# Mutating an antibody Fv against a HepT family toxin

The target is a HepT family RNase toxin from a type VII toxin-antitoxin system of Exiguobacterium. The site spans helices from both ends of its sequence, a loop from the middle and the C-terminal tail.

Target sequence: MDNAVLHKIKTIENALRRIQDVYADAPNLLKDYTKLDSIIMNIQRACEASIDLSMYLVRTHKLGIPKSRRDGFRLLEEAHLIDVSLAISLINMIEFCRIAIHDDQAIDLNNLRKIINHQLEDFLTFILIVVQSDI

Starting Fv: VH: EVQLVESGGGLVQPGGSLRLSCAASGFDFRSSGMSWVRQAPGKGLEWVSVIGPLGRTGYADSVKGRFTISRHNSKNTLYLQMNSLRAEDTAVYYCARNQAGLKVWGQGTTVTVSS VL: DIVMTQSPSFLSASVGDRVTITCRASQGVLSFVAWYQQKPGKAPKLLIYAYWWLQSGVPSRFSGSGSGTEFTLTISSLQPEDFATYYCQQLDSSLLYTFGQGTKLEIK

Predicted starting complex, target first:
């Protein structure tokens, strides 16, 4: 396995641990903007590393030319490396981060709680697929 | 409902061959990595083999060169071809779905290698 | 190959006890360490994955921790249904899975 791939995997693992540590200390995220920003930043770090890993798999398995940053996940799903549910979950978290970075929009705290409680493990599922599919 | 059902176990003489099957249902088999794990009578768990969605395989040293893992995606079926069987291959063989950990296991199928 | 060594191999404890089982890798591993519970005649059941993630439906008295080469499973208050054999498992980047030898947890 390439050291760059291992670095991206470690980036995701570290981001997930940080999110859980901060969330455990913040039962009311509305009152602590520093903790809220930390969680969103670490979701973004996990998303960016996952995009990079998706592009790595698309390239090494010759799955086509991606049309955009998230198009790697579509190509992986079409090749049956990930199922549609996992692809949708990862793309949803990437879109959440894009919206949250535009400061003029209210952060959807219900969606954030859903991500933290139900979707973060999808990054671990994706990492396992990368390990199992690496040439 | 997610299910894995092993079949093909039985009694075989040393040096013989046997093919195990694992029928999968209730999930996207094509996108899942799959493993075989065995357990000899009164012993612990031993991982045997894994196959990824694109066919990358891994084997325990104890079975390399003798066992072959394979999959038939349109039939939702995982296989383990076991050749040159030895007494120490006697075990219950489980198939399992690889996610973060082995989340789903079959009931197991028993292989007995005996004269 | 990476060797996973569990300690203790046997543990006798009473209902209500706090129990800790340790698994040590012979060299550094990815964070993909899992813990399984197995009862006689049954397939193993996943408890913990990625060394600290609790599997859905597993009681909160189970927890996992670890770093580097040493990982622990803790049961904070032992219940009658927890008497079983426990296994750790790791996955490395070469698709090599390795189980520990197991820990049998018995009623005192």
């Amino acid at each position: 396995m390439d050291n760059a791939v291992l670095h991206k995997i470690k980036t995701i693992e570290n981001a997930l641990r940080r999110i859980q540590d901060v969330y455990a200390d913040a039962p009311n995220l509305l009152k602590d903007y520093t903790k809220l920003d930390s969680i969103i930043m670490n979701i973004q770090r996990a998303c960016e590393a996952s995009i990079d890993l998706s592009m790595y798999l698309v390239r090494t398995h010759k799955l086509g030319i991606p049309k955009s940053r998230r198009d790697g996940f579509r190509l992986l799903e079409e090749a049956h490396l990930i199922d549609v549910s996992l692809a949708i979950s990862l793309i949803n978290m990437i879109e959440f981060c894009r919206i949250a970075i535009h400061d003029d929009q209210a952060i959807d705290l219900n969606n954030l709680r859903k991500i933290i409680n139900h979707q973060l493990e999808d990054f671990l599922t994706f990492i396992l697929i990368v390990v199992q599919s690496d040439i | 409902e997610v299910q894995l059902v092993e079949s093909g176990g039985g009694l075989v003489q040393p040096g013989g061959s046997l093919r195990l099957s694992c029928a999968a249902s209730g999930f996207d088999f094509r996108s899942s990595g799959m493993s075989w794990v065995r357990q000899a009578p009164g012993k612990g768990l031993e991982w045997v083999s894994v196959i990824g969605p694109l066919g990358r395989t891994g084997y325990a040293d104890s079975v390399k060169g003798r066992f072959t893992i394979s999959r038939h995606n349109s039939k939702n079926t995982l296989y383990l071809q076991m050749n040159s069987l030895r007494a120490e291959d006697t075990a219950v063989y489980y198939c399992a779905r690889n996610q973060a950990g082995l989340k789903v296991w079959g009931q197991g199928t028993t292989v007995t290698v005996s004269s | 190959d990476i060797v996973m060594t569990q300690s203790p191999s046997f543990l006798s404890a009473s209902v209500g006890d706090r129990v800790t089982i340790t698994c040590r890798a012979s060299q550094g591993v990815l964070s993909f360490v899992a813990w399984y519970q197995q009862k006689p005649g049954k397939a193993p059941k996943l408890l913990i994955y990625a060394y600290w993630w609790l599997q859905s439906g597993v009681p909160s008295r189970f927890s996992g921790s670890g770093s580097g080469t040493e990982f622990t499973l803790t049961i904070s208050s032992l219940q009658p249904e927890d008497f079983a054999t426990y296994y750790c498992q790791q996955l490395d980047s070469s698709l090599l899975y390795t189980f520990g030898q197991g820990t049998k947890l018995e009623i005192k």

Every structure and binding effect described here was computed, not measured. Antibody residues carry H: or L: for the heavy or light chain, and target residues have no prefix. Numbering is sequential along each chain.

## The CDR2 loops and their neighbors

The first variant combined L to R at position H:54 with Q to E at position H:99, and it underperformed the starting design in silico. H:L54 in CDR-H2 had rested against the target's H61 and L81, while H:Q99 in CDR-H3 had only grazed L128. The mutant could not be placed reliably on the target. Putting a charge at a hydrophobic contact may have hurt, but the two mutations were not separated.

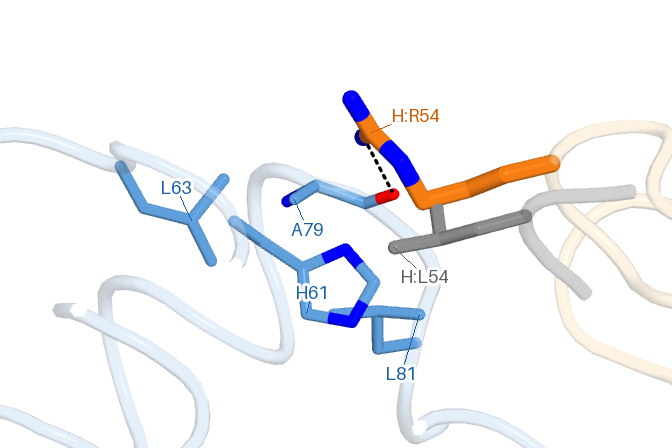
L to R at position H:54, with the old side chain gray, the new one orange and target residues H61, L63, A79 and L81 blue. Each close-up shows one of several predicted models, with close polar atoms joined by dashes; a bond that most other predictions lack is treated as absent in the text.

W to F at position L:52 was predicted to be harmless, though no improvement, so the starting design remained the incumbent. This CDR-L2 tryptophan had covered L16, R17 and Q20, whereas the smaller ring reached only Q20. A new hydrogen bond from the L:S31 backbone to E13 may have offset the loss.

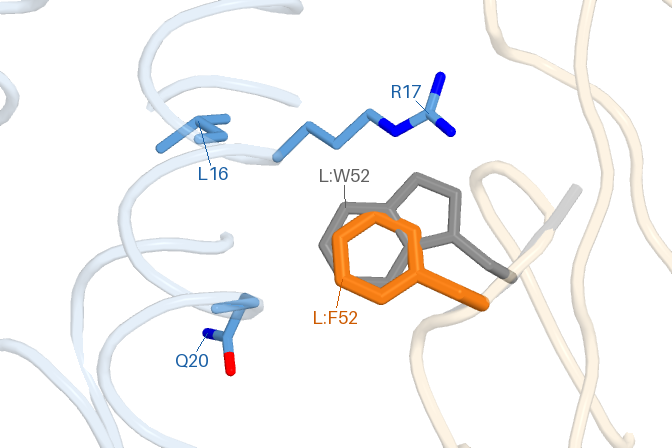
W to F at position L:52, beside target residues L16, R17 and Q20.

## Around the target's H80 to D83 loop

With S to D at position H:31, predicted affinity decreased. The CDR-H1 serine had hydrogen-bonded to the backbone of H80. Aspartate bonded to the backbone of D83 instead and still lay against I82 and D83, but it brought two negative charges together. That repulsion was a likely cost, and H:D28 also lost its packing against D83.

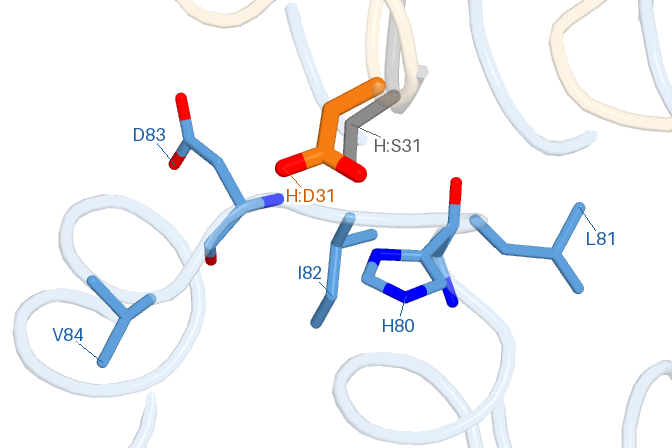
S to D at position H:31, with target residues H80 through V84.

R to H at position H:97 left the modelled interface about as good as before. The arginine, at the base of CDR-H3, had only brushed D83, and the shorter histidine made no lasting contact. In this background there was apparently little to lose, and the arginine stayed.

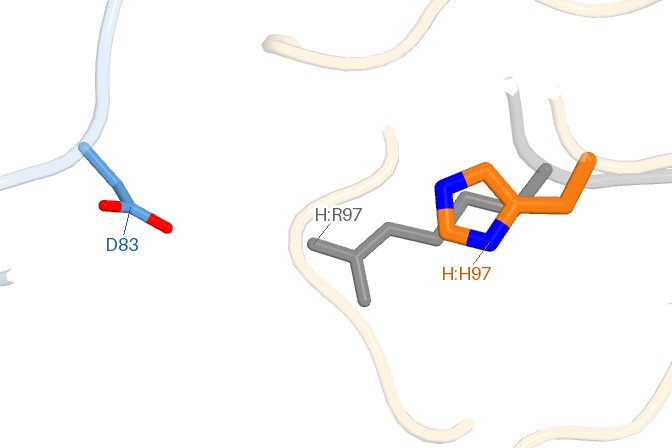
R to H at position H:97, near target residue D83.

The modelled interface deteriorated sharply after P to Y at position H:53. The CDR-H2 proline had sat in light contact with H80, L81, Q132 and S133, and the tyrosine variant gave no trustworthy binding geometry. A large ring may not have fitted there, or the loop may have needed proline's restricted backbone.

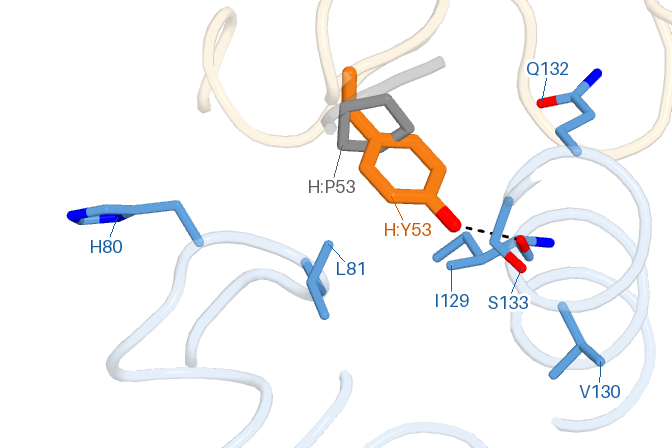
P to Y at position H:53, among target residues including H80, L81, Q132 and S133.

Next came L to Y at position H:54, which left predicted affinity essentially unchanged. Tyrosine lay against H61 and L81 as leucine had, and H:R56 picked up a contact with Q132. The position seemed to accept either an aliphatic or an aromatic surface, and the incumbent kept its leucine.

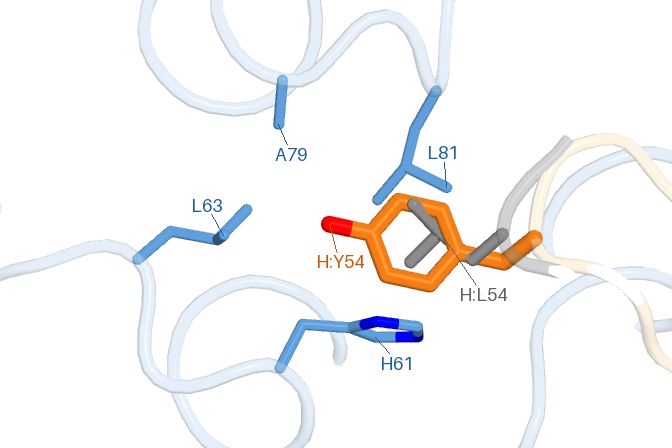
L to Y at position H:54, facing target residues H61, L63, A79 and L81.

## The C-terminal helix at L128 and Q132

L to V at position L:91 was neutral in silico and was not kept. Both side chains at this CDR-L3 position made only glancing contact with L128, so removing a carbon probably changed little buried surface.

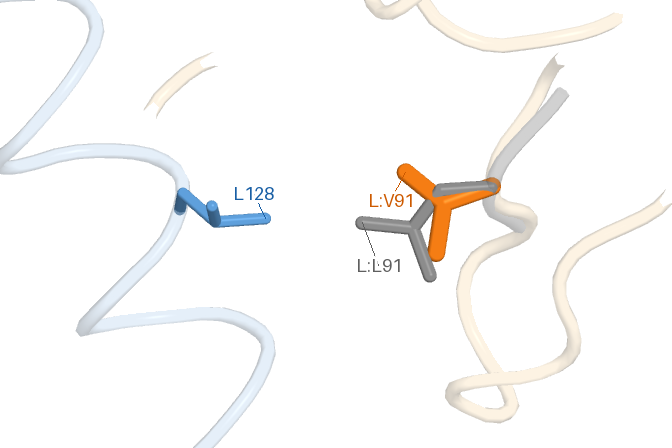
L to V at position L:91, next to target residue L128.

G to A at position H:33 outperformed the starting design in silico and became the incumbent. The CDR-H1 glycine had skimmed Q132, and alanine had no stable target contact, so the benefit looked indirect. H:R97 formed a salt bridge with D83, H:S31 settled against H80 and L:Y97 against Q132, although contacts with I82, M1 and V131 were lost. Alanine allows fewer backbone conformations than glycine and may have steadied the loop.

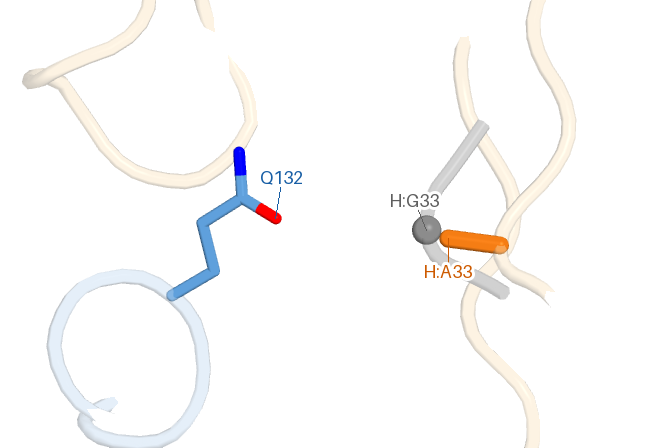
G to A at position H:33, near target residue Q132.

On that background, N to D at position H:98 was predicted to be very harmful. The CDR-H3 asparagine had no persistent target contact, while aspartate gained a hydrogen bond to Q132. However, the H:R97 salt bridge disappeared, along with the recently gained packing by H:S31 and L:Y97. The new carboxylate may have distracted the adjacent arginine or been costly to remove from water, outweighing its hydrogen bond.

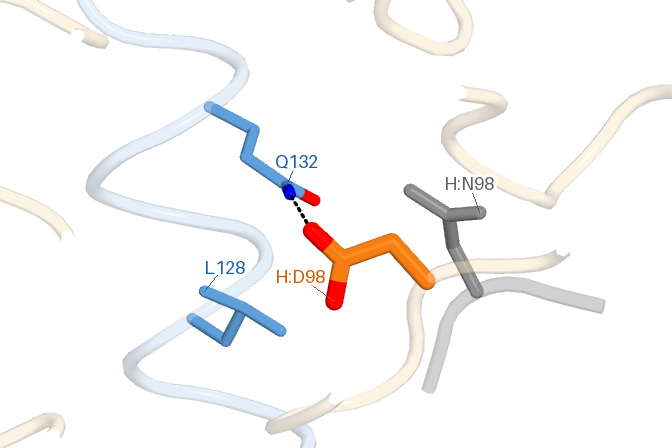
N to D at position H:98, with target residues L128 and Q132.

Predicted affinity increased with G to L at position H:52, which was carried forward alongside H:A33. Glycine had offered the target no steady contact, whereas leucine reached from CDR-H2 to Q132, plausibly filling unused space. Elsewhere, L:W52 gained a hydrogen bond to Q20, and L:Y97 stopped packing against Q132.

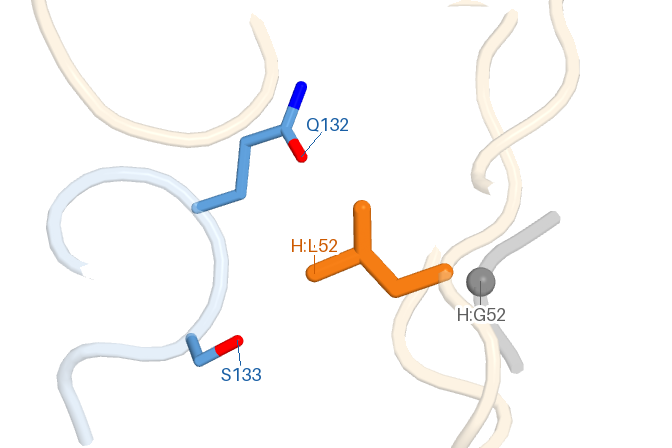
G to L at position H:52, beside target residues Q132 and S133.

## The helical face under the light chain

The next variant paired L to Y at position L:30 with Y to I at position L:49. The modelled interface improved, and both entered the incumbent. In CDR-L1, leucine had touched only L6. Tyrosine spread across L6, I9, I127 and V131 and hydrogen-bonded to E13, a partner that L:S31 gave up. A ring with a polar tip suits such a hydrophobic patch bordered by an acid.

At framework position L:49, isoleucine kept the contact with L124 and traded tyrosine's hydrogen bond to E121 for packing, while H:K103 gained a salt bridge to E121. L:F32 and L:Y51 also added packing. Neither mutation was tested alone, so the credit belonged to the pair.

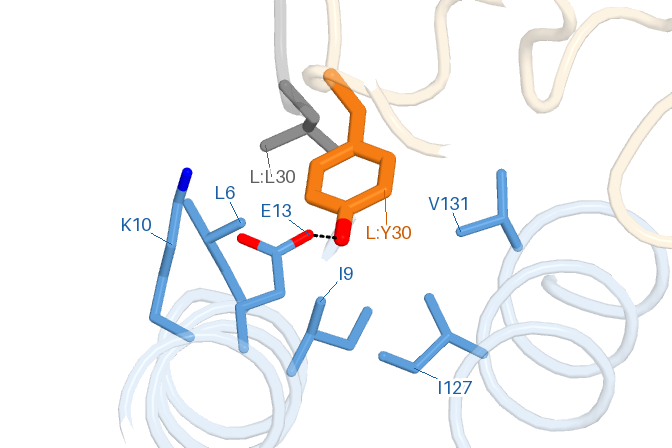
L to Y at position L:30, with target residues L6, I9, K10, E13, I127 and V131.

## CDR-H1 and the light-chain loops

S to G at position H:31 made no appreciable difference to predicted affinity and was not adopted. Serine had been lying against H80 and D83, and glycine made a backbone-to-backbone hydrogen bond with D83 instead. H:D28 gained contacts with V84 but approached the like-charged E77, and H:L52 lost Q132. The gains and losses seemed to cancel.

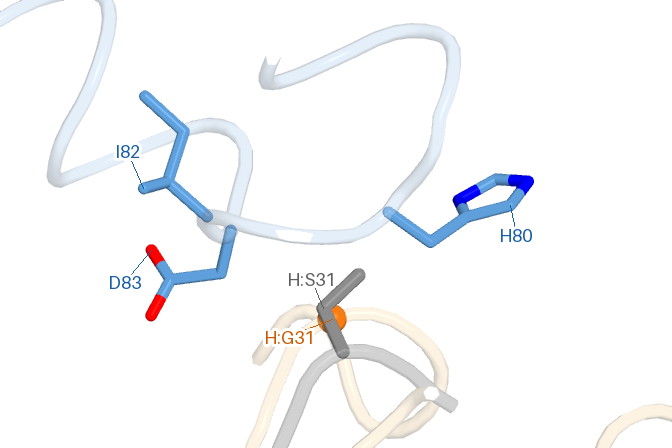
S to G at position H:31, beside target residues H80, I82 and D83.

Combining D to Y at position H:28 with W to A at position L:53 gave a variant that underperformed the incumbent in silico. The tyrosine kept the contact with D83 and added V84. The tryptophan, however, had covered L16, Q20, L120, E121 and L124 and hydrogen-bonded to E121, while alanine scarcely reached L124. Losing that broad contact across two helices was the likelier cause, though H:R30 also lost its hydrogen bond to H80 and neither mutation was isolated.

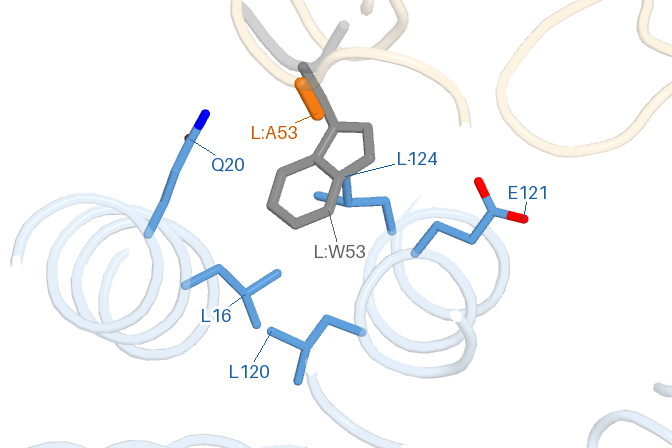
W to A at position L:53, facing target residues L16, Q20, L120, E121 and L124.

After R to K at position H:30, predicted affinity held level, and the incumbent stood. Lysine preserved the packing against H80 without arginine's hydrogen bond, suggesting that this bond contributed little.

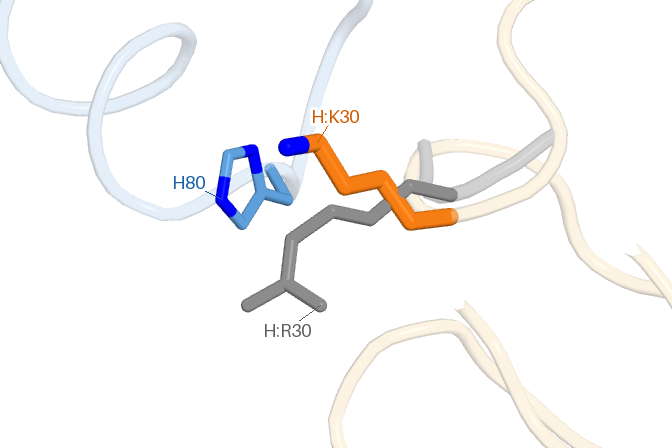
R to K at position H:30, next to target residue H80.

R to A at position H:30 came together with L to Y at position L:95, and the modelled interface deteriorated greatly. Alanine retained only a trace of the H80 contact. In CDR-L3, tyrosine failed to keep leucine's packing against Q132, and H:R56 lost its hydrogen bond to that residue's backbone. Either mutation, or both, could have been responsible.

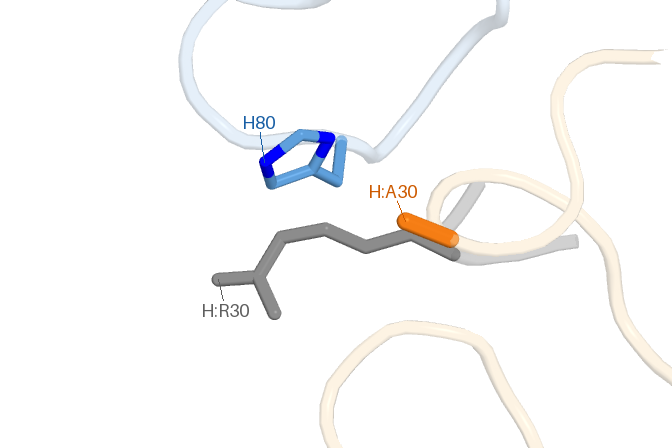
R to A at position H:30, next to target residue H80.

A to Q at position H:33 performed on a par with the incumbent in silico, so alanine stayed. Glutamine turned a marginal contact with Q132 into a hydrogen bond, and the L:D92 backbone bonded to Q132 as well. Meanwhile L:Y30 lost L6 and L:I49 lost E121, which may have offset the polar gains.

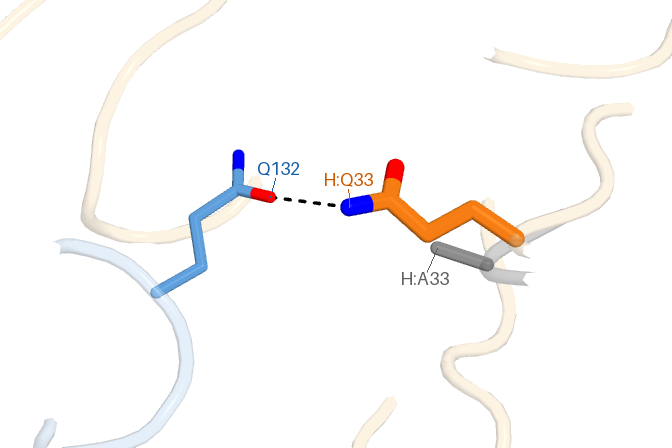
A to Q at position H:33, near target residue Q132.

## The whole interface

The best design carried G to A at position H:33, G to L at position H:52, L to Y at position L:30 and Y to I at position L:49. It far outperformed the starting Fv in silico, and its interface was predicted with confidence.

Final Fv: VH: EVQLVESGGGLVQPGGSLRLSCAASGFDFRSSAMSWVRQAPGKGLEWVSVILPLGRTGYADSVKGRFTISRHNSKNTLYLQMNSLRAEDTAVYYCARNQAGLKVWGQGTTVTVSS VL: DIVMTQSPSFLSASVGDRVTITCRASQGVYSFVAWYQQKPGKAPKLLIIAYWWLQSGVPSRFSGSGSGTEFTLTISSLQPEDFATYYCQQLDSSLLYTFGQGTKLEIK

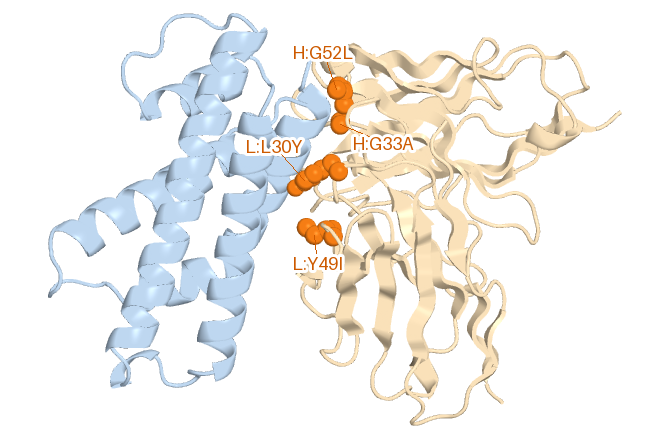
The final complex, with the target pale blue, the binder pale orange and side chains that differ from the start as orange spheres.

On the helical face, the predictions favored broad aromatic coverage: L:Y30 over L6, I9, I127 and V131, L:F32 over L124, I127 and L128, and L:W53 spanning L16 to L124, with L:I49 alongside. The evidence for L:30, L:49 and L:53 came from paired mutations. L:52 accepted either tryptophan or phenylalanine.

Near Q132, the predictions favored leucine over glycine at H:52, and alanine or glutamine at H:33. The target's loop was served by a long side chain at H:30, a small neutral one at H:31, and leucine or tyrosine at H:54. The acids D83 and E121 ended up paired with the basic H:R97 and H:K103.

The predictions argued against aspartate at H:31 or H:98 and tyrosine in place of H:P53. Less certainly, because these changes came in pairs, they disfavored new charges at H:54 and H:99, alanine at H:30 or L:53, and tyrosine at L:95. An added hydrogen bond was no guarantee of higher predicted affinity when packing or a salt bridge was lost elsewhere.